Substitutions in a nanobody against bacterial thioredoxin

The starting design is a 112-residue nanobody, modelled with its CDR2, CDR3 and neighbouring framework lying across a helix-and-strand face of bacterial thioredoxin. All structures and outcomes here, whether gains, losses or no change, are computational predictions rather than measurements.

Target sequence: MMQAISETDFDEMLHRSEGLVLVDFWADWCGPCSSVGPVLEELAPSYEGQVDFYKVDADKNQQLMRAFGVKSIPTVLLLKPREGGADVVGQLVGSSPMPTYRALIERALNPPPTLMQRFLGLFGSRS

Starting nanobody, numbered sequentially rather than by an antibody scheme: EVQLVESGGGLVQAGGSLRLSCVASGIDISKRTMAWYRQPPGNERDWVATIFRKSPFYADSVKGRFTVSRDNAKNTLYLQMNSLEPEDTATYYCWDWKYDIWGQGTLVTVSS

In silico complex, binder last:
């Protein structure tokens, strides 16, 4: 099932991650949060080895919420580790159906070409 | 008394670069969670980047262009901004999690 993480574990978790990291910010009192967890748990096996799924208890980890500009729950963040840190490459505020979470992940795994990538593609052998 | 003072803003052409500084006093910034936010004219403050302990994190809109860092000896948080776009025009604020305090801000204007 989804592993819980906290402020104390977050840096080590990020250091160990080789793929994308999905973080679900939740709390027991949050009614809509109860529908997000099961959706993500159902989705996670499809991305084993590509995306690590975690949950963060918002009541116990308010510093982490503020550090990422998370103002309300449920919120899902998608992180892409990079040298020296990570980028937040996706965010969904509020509960959403599974296709919306899947689309968020798929866009991050297969991003649209950047302007530079399109430029290089025009110069490269297309034929 | 804890204070954060931003500097380094100004007018710059699109494609240019600026480095913002946030000098802290009354606190030691080492290992603290600190962030940069920005407020475009007429809009709310938006998250830009955070340094969480030793790990920097960036909003999607600035990834690959902005770098947050700190110099513990100077007690200063930096935001290096490259490949600036007109949409980056805003007042930039430094924020400290523990005391929930903000600096006064430094204005960045990116002309097209």
């Amino acid at each position: 099932m989804m592993q819980a993480i906290s402020e104390t574990d977050f840096d080590e978790m990020l250091h160990r991650s080789e793929g994308l990291v999905l973080v679900d910010f939740w709390a027991d009192w949050c009614g809509p949060c109860s529908s997000v967890g099961p959706v993500l748990e159902e989705l996670a096996p499809s991305y084993e080895g590509q995306v690590d799924f975690y949950k963060v208890d918002a009541d116990k980890n308010q510093q982490l919420m503020r550090a990422f500009g998370v103002k309300s729950i449920p919120t899902v963040l998608l992180l892409k580790p990079r040298e020296g840190g990570a980028d937040v490459v996706g965010q969904l505020v509020g509960s959403s159906p599974m296709p919306t979470y899947r689309a968020l992940i798929e866009r991050a795994l297969n991003p649209p070409p950047t302007l530079m990538q399109r430029f290089l593609g025009l110069f490269g052998s297309r034929s | 008394e804890v204070q954060l003072v931003e500097s380094g803003g100004g007018l710059v052409q699109a494609g240019g670069s600026l480095r913002l500084s946030c000098v802290a006093s009354g606190i030691d910034i080492s290992k603290r969670t600190m962030a940069w936010y920005r407020q475009p004219p007429g809009n709310e403050r938006d998250w830009v980047a955070t340094i969480f302990r030793k790990s920097p994190f960036y909003a999607d809109s600035v990834k690959g262009r902005f770098t947050v860092s700190r110099d513990n000896a100077k007690n200063t948080l930096y935001l290096q901004m490259n490949s600036l776009e007109p949409e980056d025009t805003a007042t930039y604020y430094c924020w400290d999690w523990k005391y929930d305090i903000w600096g006064q801000g430094t204005l960045v204007t990116v002309s097209s």

In CDR2, F52 and F57 cover a hydrophobic patch formed by the target's F10, L14, L64 and F68, and S55 hydrogen-bonds to the target's D11. The backbones of P56 and Y58 pair with the target strand at A86 and V88. The binder's Y37, W47 and T50 hydrogen-bond to the backbone of a target helix at R66 and A67, and W95 and W97 of CDR3 lean on the same helix. Salt bridges join the binder's D100 and E44 to the target's R66 and K71, respectively.

The first mutant, T50Q/Y58W, is expected to hurt binding greatly. Originally T50 rests on the target's A67 and hydrogen-bonds to its backbone, while Y58 pairs with the target's V88. The mutant has no reliable docked position. Both new side chains are larger and may crowd the interface, but their effects cannot be separated.

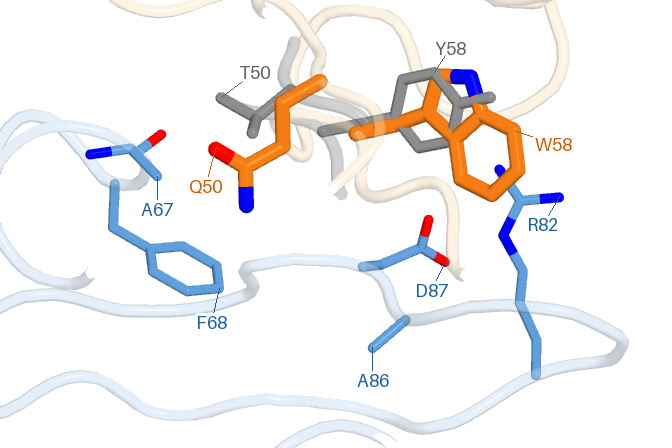
T50Q/Y58W near the target's A67, F68 and D87, with old side chains gray, new ones orange and target residues blue. These views use one predicted model apiece and draw its polar contacts as dashes; a bond that most other predictions lack is treated as absent in the text.

S55K, also in CDR2, is expected to hurt. It removes the serine that hydrogen-bonds to the target's D11, and the binding mode becomes uncertain. Lysine might seem a natural partner for aspartate, but it is probably too long to replace such a close contact.

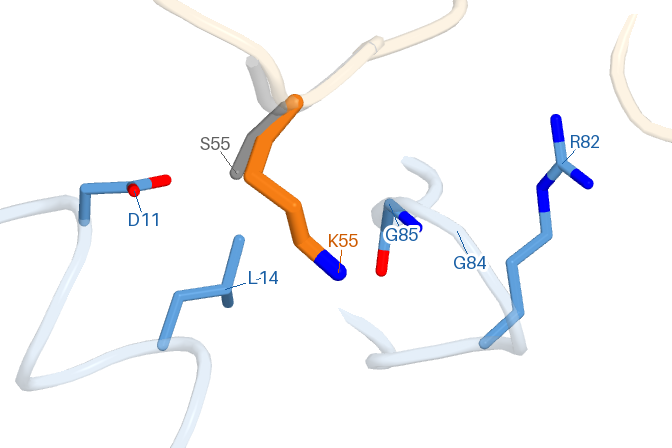
S55K beside the target's D11, L14 and R82.

With T50R/P56I, the prediction is that binding suffers badly. T50 again loses its hydroxyl, and P56, which lies against the target's G85, loses its rigid ring. No dependable complex emerges. A long, charged arginine may fit poorly against the target's A67, though the change at 56 could also contribute.

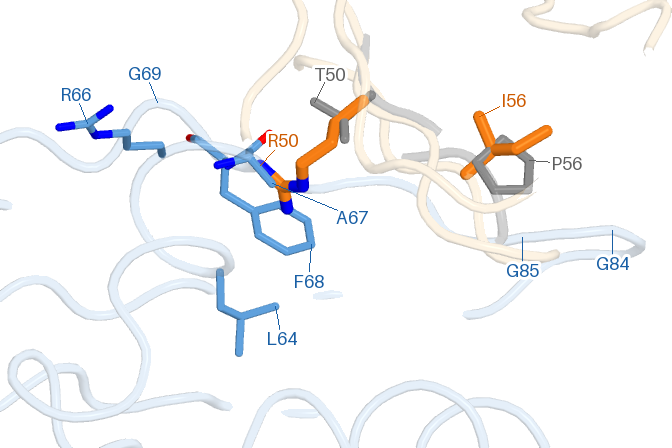
T50R/P56I with the target's A67, F68, G84 and G85.

T50I/Y58S is expected to hurt a great deal, and its placement is unresolved. Isoleucine keeps threonine's branched shape but cannot make the side-chain hydrogen bond to the target's A67. Serine could in principle preserve the backbone pairing at 58, but it removes an aromatic ring, so either substitution may be responsible.

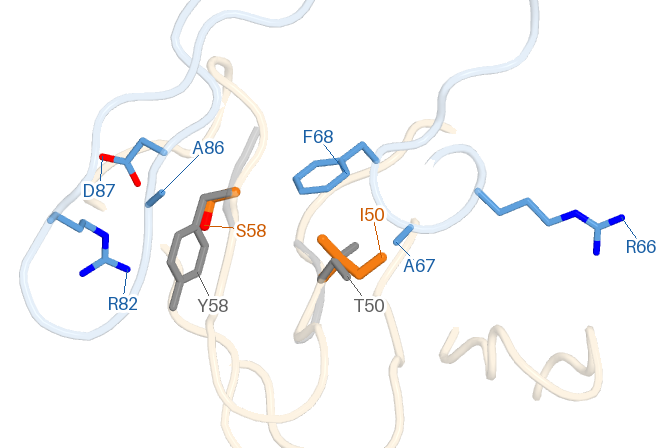
T50I/Y58S near the target's A67, R82 and D87.

A large loss is predicted for F57R/W97V. In the starting design, F57 sits among the target's F10, L14, F68 and A86, and W97 touches and hydrogen-bonds to the target's Q63. The mutant cannot be placed with confidence. A charge in the hydrophobic patch is plausibly costly, and valine offers the helix much less surface than tryptophan.

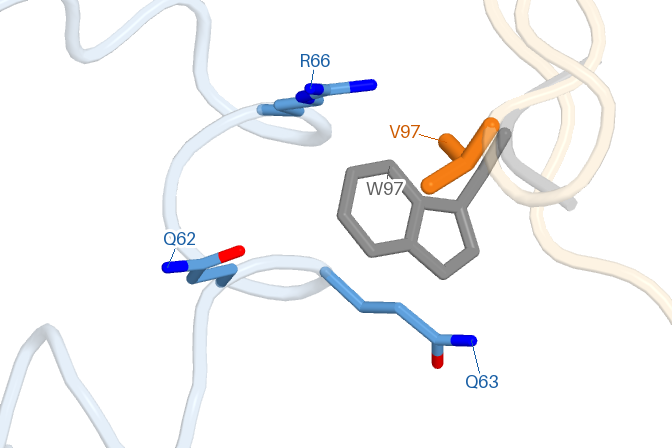
W97V beside the target's Q62, Q63 and R66.

D100Y alone is expected to hurt severely. This CDR3 aspartate forms the salt bridge with the target's R66, which neutral tyrosine cannot reproduce, and the model no longer settles on a binding mode. That suggests the negative charge matters, although the ring's bulk may also interfere.

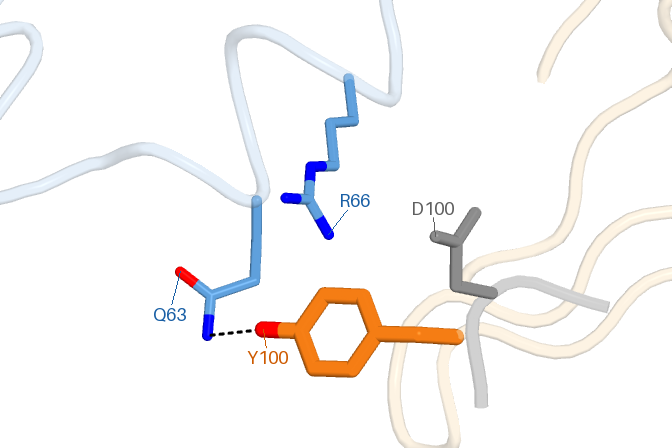
D100Y next to the target's Q63 and R66.

F52R/W95Y should also hurt substantially, according to the calculation. F52 normally contacts the target's E7, F10 and L64, and W95 covers the target's R66 and A67. The new contacts are too uncertain to read. Arginine has acidic residues nearby, but it may be a poor substitute for a ring on the hydrophobic patch, and the smaller side chain at 95 could add to the loss.

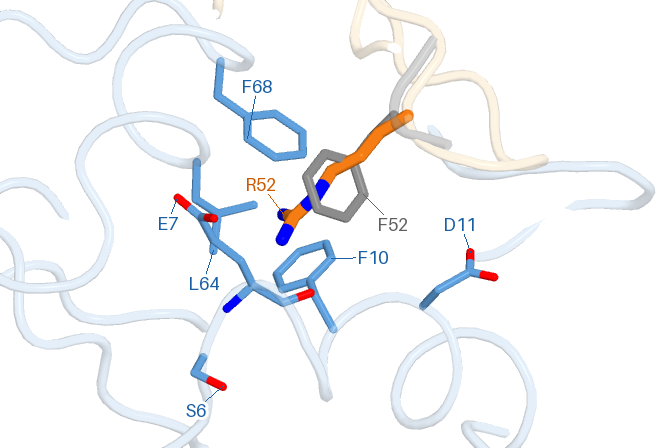
F52R among the target's E7, F10, D11 and L64.

For T50F/F52N, the expected harm is large. The pair removes the hydroxyl that reaches the target's A67 and puts a small amide where a ring met the target's F10 and L64. No credible arrangement is found. Every replacement of T50 so far has accompanied a large loss, but always with a second substitution, so the case for threonine is indirect.

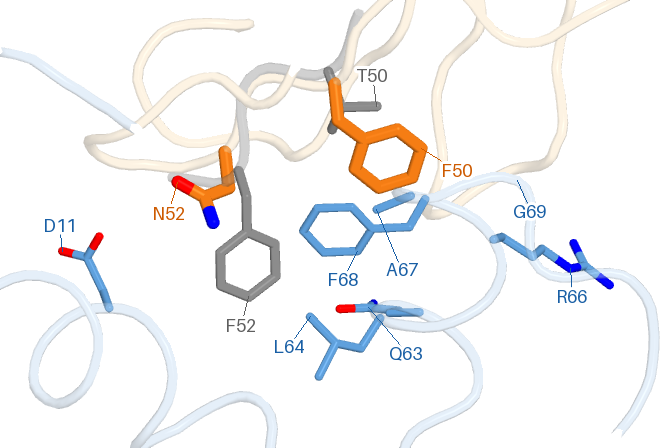
T50F/F52N near the target's L64, A67 and F68.

S55Y is expected to hurt. Tyrosine retains a hydroxyl but holds it much farther from the backbone than the serine that bonds to the target's D11, and the docking is again ambiguous. Together with the lysine result, this suggests that position 55 prefers a small side chain.

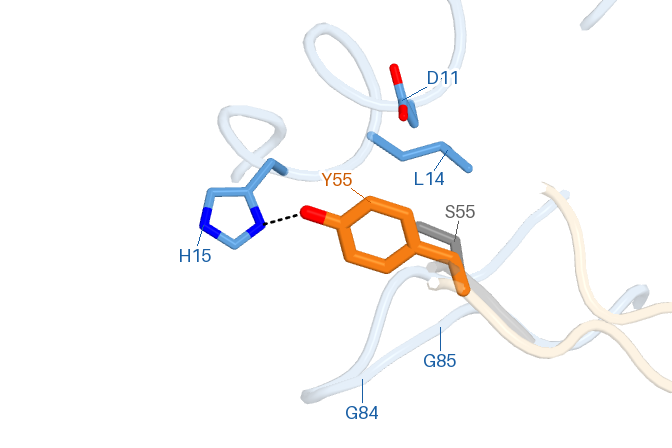
S55Y beside the target's D11, L14 and H15.

F57L is expected to help greatly. Leucine keeps the contacts with the target's F10, F68 and A86, gives up L14, and adds L79, D87 and V88. Elsewhere on the binder, F52 now reaches the target's A67 and F68, and T33 in CDR1 gains a hydrogen bond to the target's E7, while W97 loses a hydrogen bond to the target's Q63. A smaller, branched hydrophobic group seems to fit better between helix and strand. This mutant becomes the best design so far, and the next substitutions are made on it.

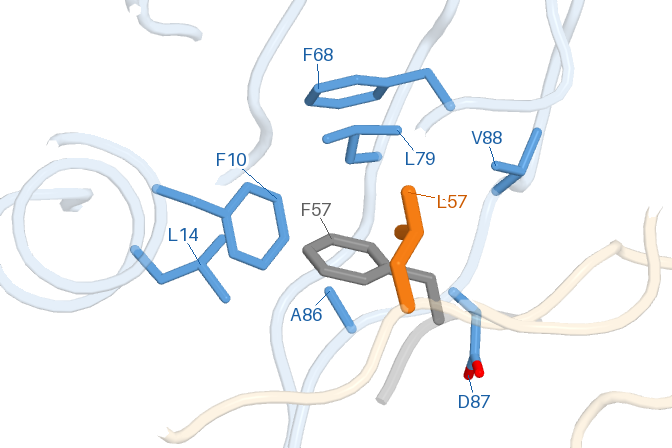
F57L among the target's F10, L14, F68, L79 and V88.

Against that design, F52M/W95Y is expected to hurt heavily. F52 touches the target's F10, A67 and F68, whereas methionine keeps only F68. Tyrosine at 95 holds the target's R66 but lets go of Q63 and A67. The binder's S55 and L57 also lose the target's F10, and the T33 bond to E7 disappears. Thinner packing at both sites probably explains the result.

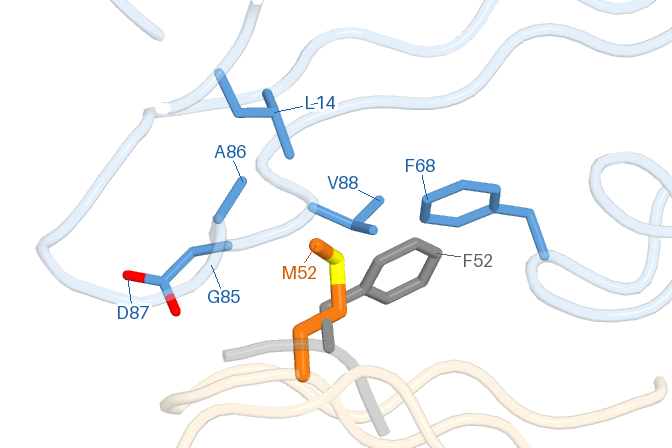
F52M with the target's L14, F68, A86 and V88.

K54N/L57N is predicted to do considerable harm. The backbone at 54 leaves the target's D11 and bonds to R82 and G84 instead. N57 hydrogen-bonds to the target's backbone at A86 and V88, but loses the leucine's contacts with F10, F68 and L79, and the nanobody shifts. The new polar bonds apparently fail to repay the lost hydrophobic packing, though neither substitution is tested alone.

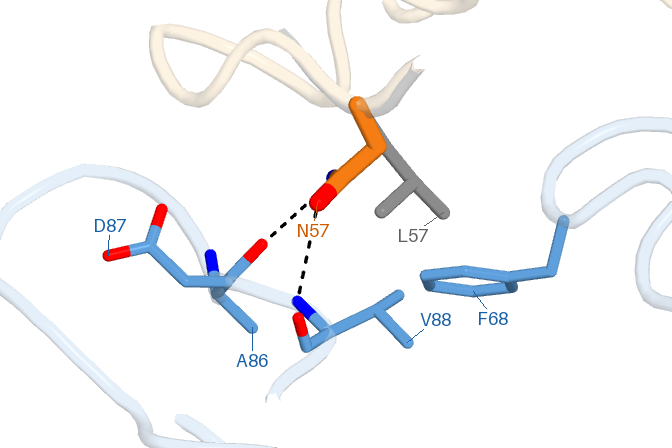
L57N near the target's F68, A86, D87 and V88.

L57P/Y58K is expected to hurt sharply. It replaces the leucine in the hydrophobic patch and the tyrosine that now rests on the target's R82 and pairs with A86 and V88. No trustworthy complex results. Proline may distort the paired backbone, and lysine would bring a positive charge close to the target's arginine.

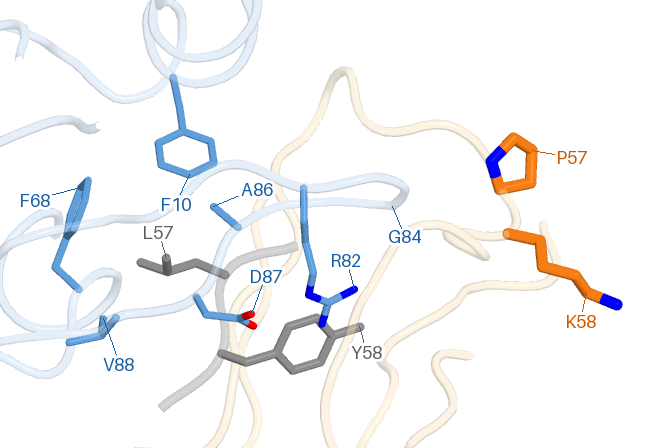
L57P/Y58K with the target's F10, F68, R82 and V88.

F52Y adds only a hydroxyl, yet is expected to hurt. The ring keeps the target's F10 and F68, trades A67 for L14, G85 and A86, and hydrogen-bonds to D11. The nanobody moves, and its R53 gains a salt bridge with the target's D11, but T33 loses the target's E7 and W47 loses V88. The hydroxyl may draw the loop into a less favorable position, so added contacts need not mean an improvement.

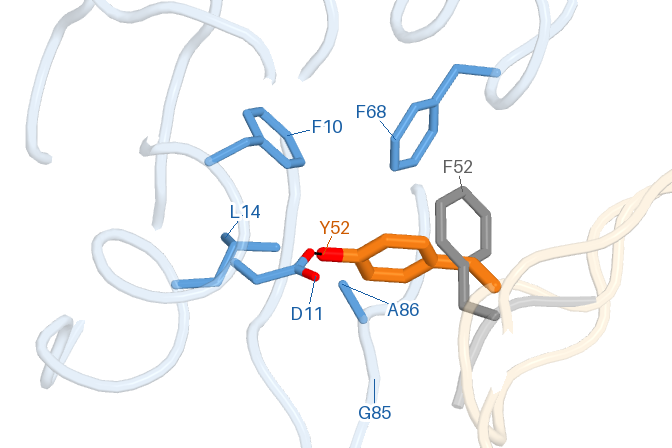
F52Y among the target's F10, D11, L14 and F68.

P56L/W97Y is expected to help. Where proline packed against the target's G84 and G85, leucine keeps the backbone bond to A86 and adds one to G84, plausibly because it has the backbone NH that proline lacks. W97 touched the target's E7, Q63, L64 and A67, while the smaller tyrosine rests on Q63 and R66. The binder's T33 switches from the target's E7 to Q63, F52 reaches E7, and Y37 releases R66. The gain cannot be assigned to either substitution alone. Both join F57L in the best design so far.

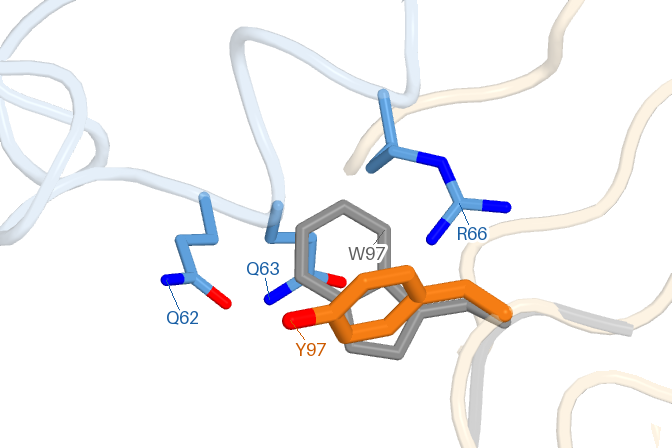
W97Y beside the target's Q62, Q63 and R66.

On this background, F52M by itself is expected to hurt greatly. Phenylalanine spans the target's E7, F10, Q63, L64 and A67, whereas methionine touches only D11 and F68. The nanobody changes position, with T33 leaving the target's Q63 and R53 losing its salt bridge to D11. Hydrophobicity alone seems insufficient at 52, and the flat ring probably helps set the orientation.

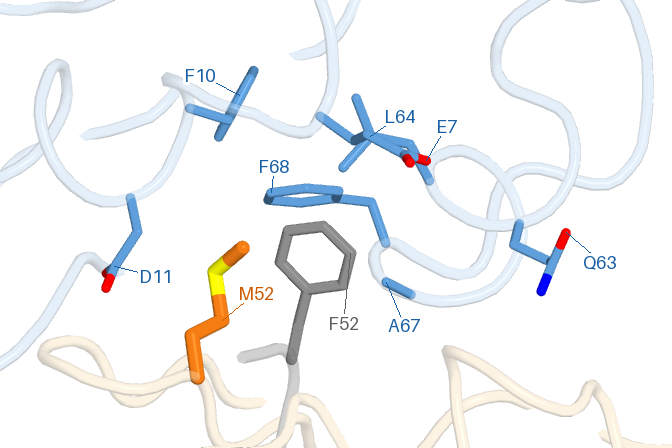
F52M near the target's E7, F10, L64 and F68.

A steep drop is expected from R53Y. This CDR2 arginine forms a salt bridge with the target's D11 and hydrogen-bonds to the backbone of E7. Tyrosine leaves only a bond from its own backbone to D11. The binder's T33 also loses the target's Q63, and W47 loses its hydrogen bond to A67. Y37 regains the target's R66, which evidently does not compensate.

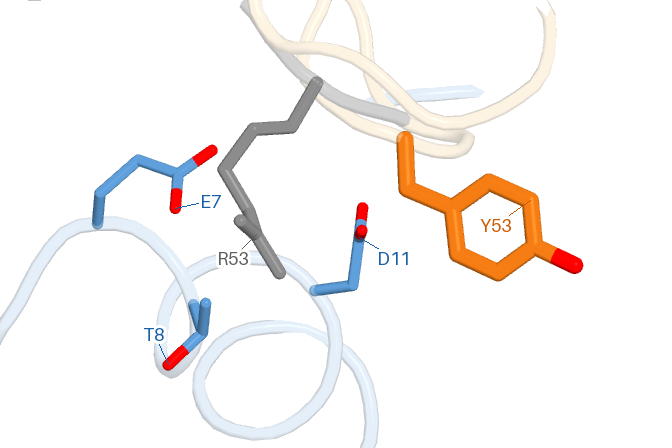
R53Y beside the target's E7, T8 and D11.

R53S is expected to hurt badly as well. Serine likewise offers only a backbone bond to the target's D11, and the binder's T33 and F52 both lose the target's Q63, while its D46 gains a salt bridge with the target's K71. Since a large and a small neutral residue both fare poorly, arginine's charge and reach are probably what count.

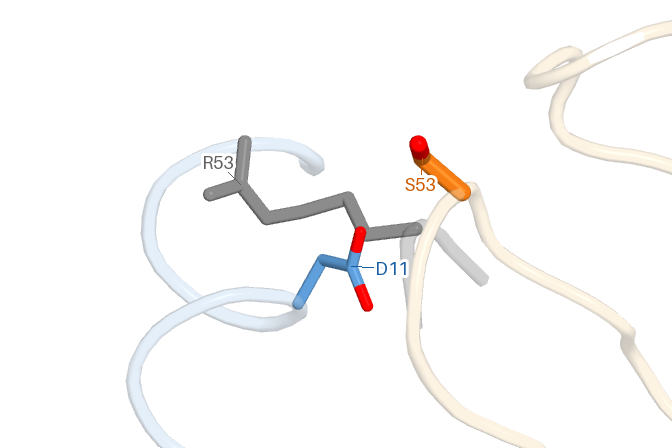
R53S next to the target's D11.

The best design overall carries P56L/F57L/W97Y. It has a confidently modelled interface and is predicted to bind far better than the starting nanobody.

Final sequence: EVQLVESGGGLVQAGGSLRLSCVASGIDISKRTMAWYRQPPGNERDWVATIFRKSLLYADSVKGRFTVSRDNAKNTLYLQMNSLEPEDTATYYCWDYKYDIWGQGTLVTVSS

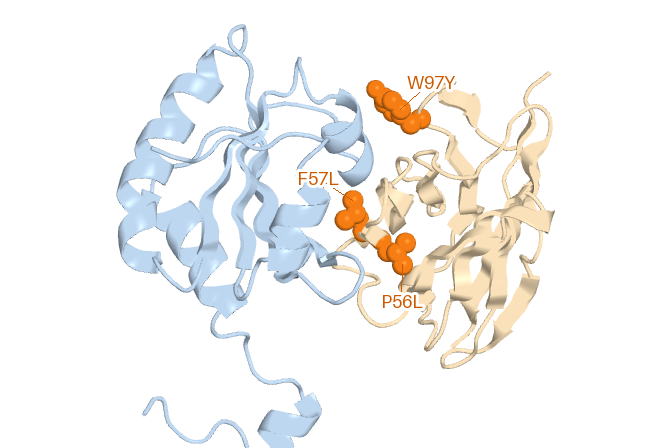
The final complex, with the target pale blue, the nanobody pale orange and the side chains that differ from the start as orange spheres.

The predictions favor a binder that covers the target's hydrophobic patch around F10, L64, A67 and F68, using phenylalanine at 52 and leucine at 57. Beside that patch, the target's D11 is best met by arginine at 53 and a small serine at 55. The target's G84 to V88 segment takes backbone hydrogen bonds from binder positions 56, 58 and 60. Along the target helix from Q63 to A67, the favored design keeps W47, threonines at 33 and 50, aromatics at 95 and 97, and aspartate at 100 opposite R66. Leucine at 56 and tyrosine at 97 are supported only as a pair.

The predictions argue against methionine or tyrosine at 52, large side chains at 55, and giving up the charge at 53 or 100. On evidence from double mutants only, they also disfavor charged or amide side chains at 52 and 57, proline at 57, and replacing T50, Y58 or W95.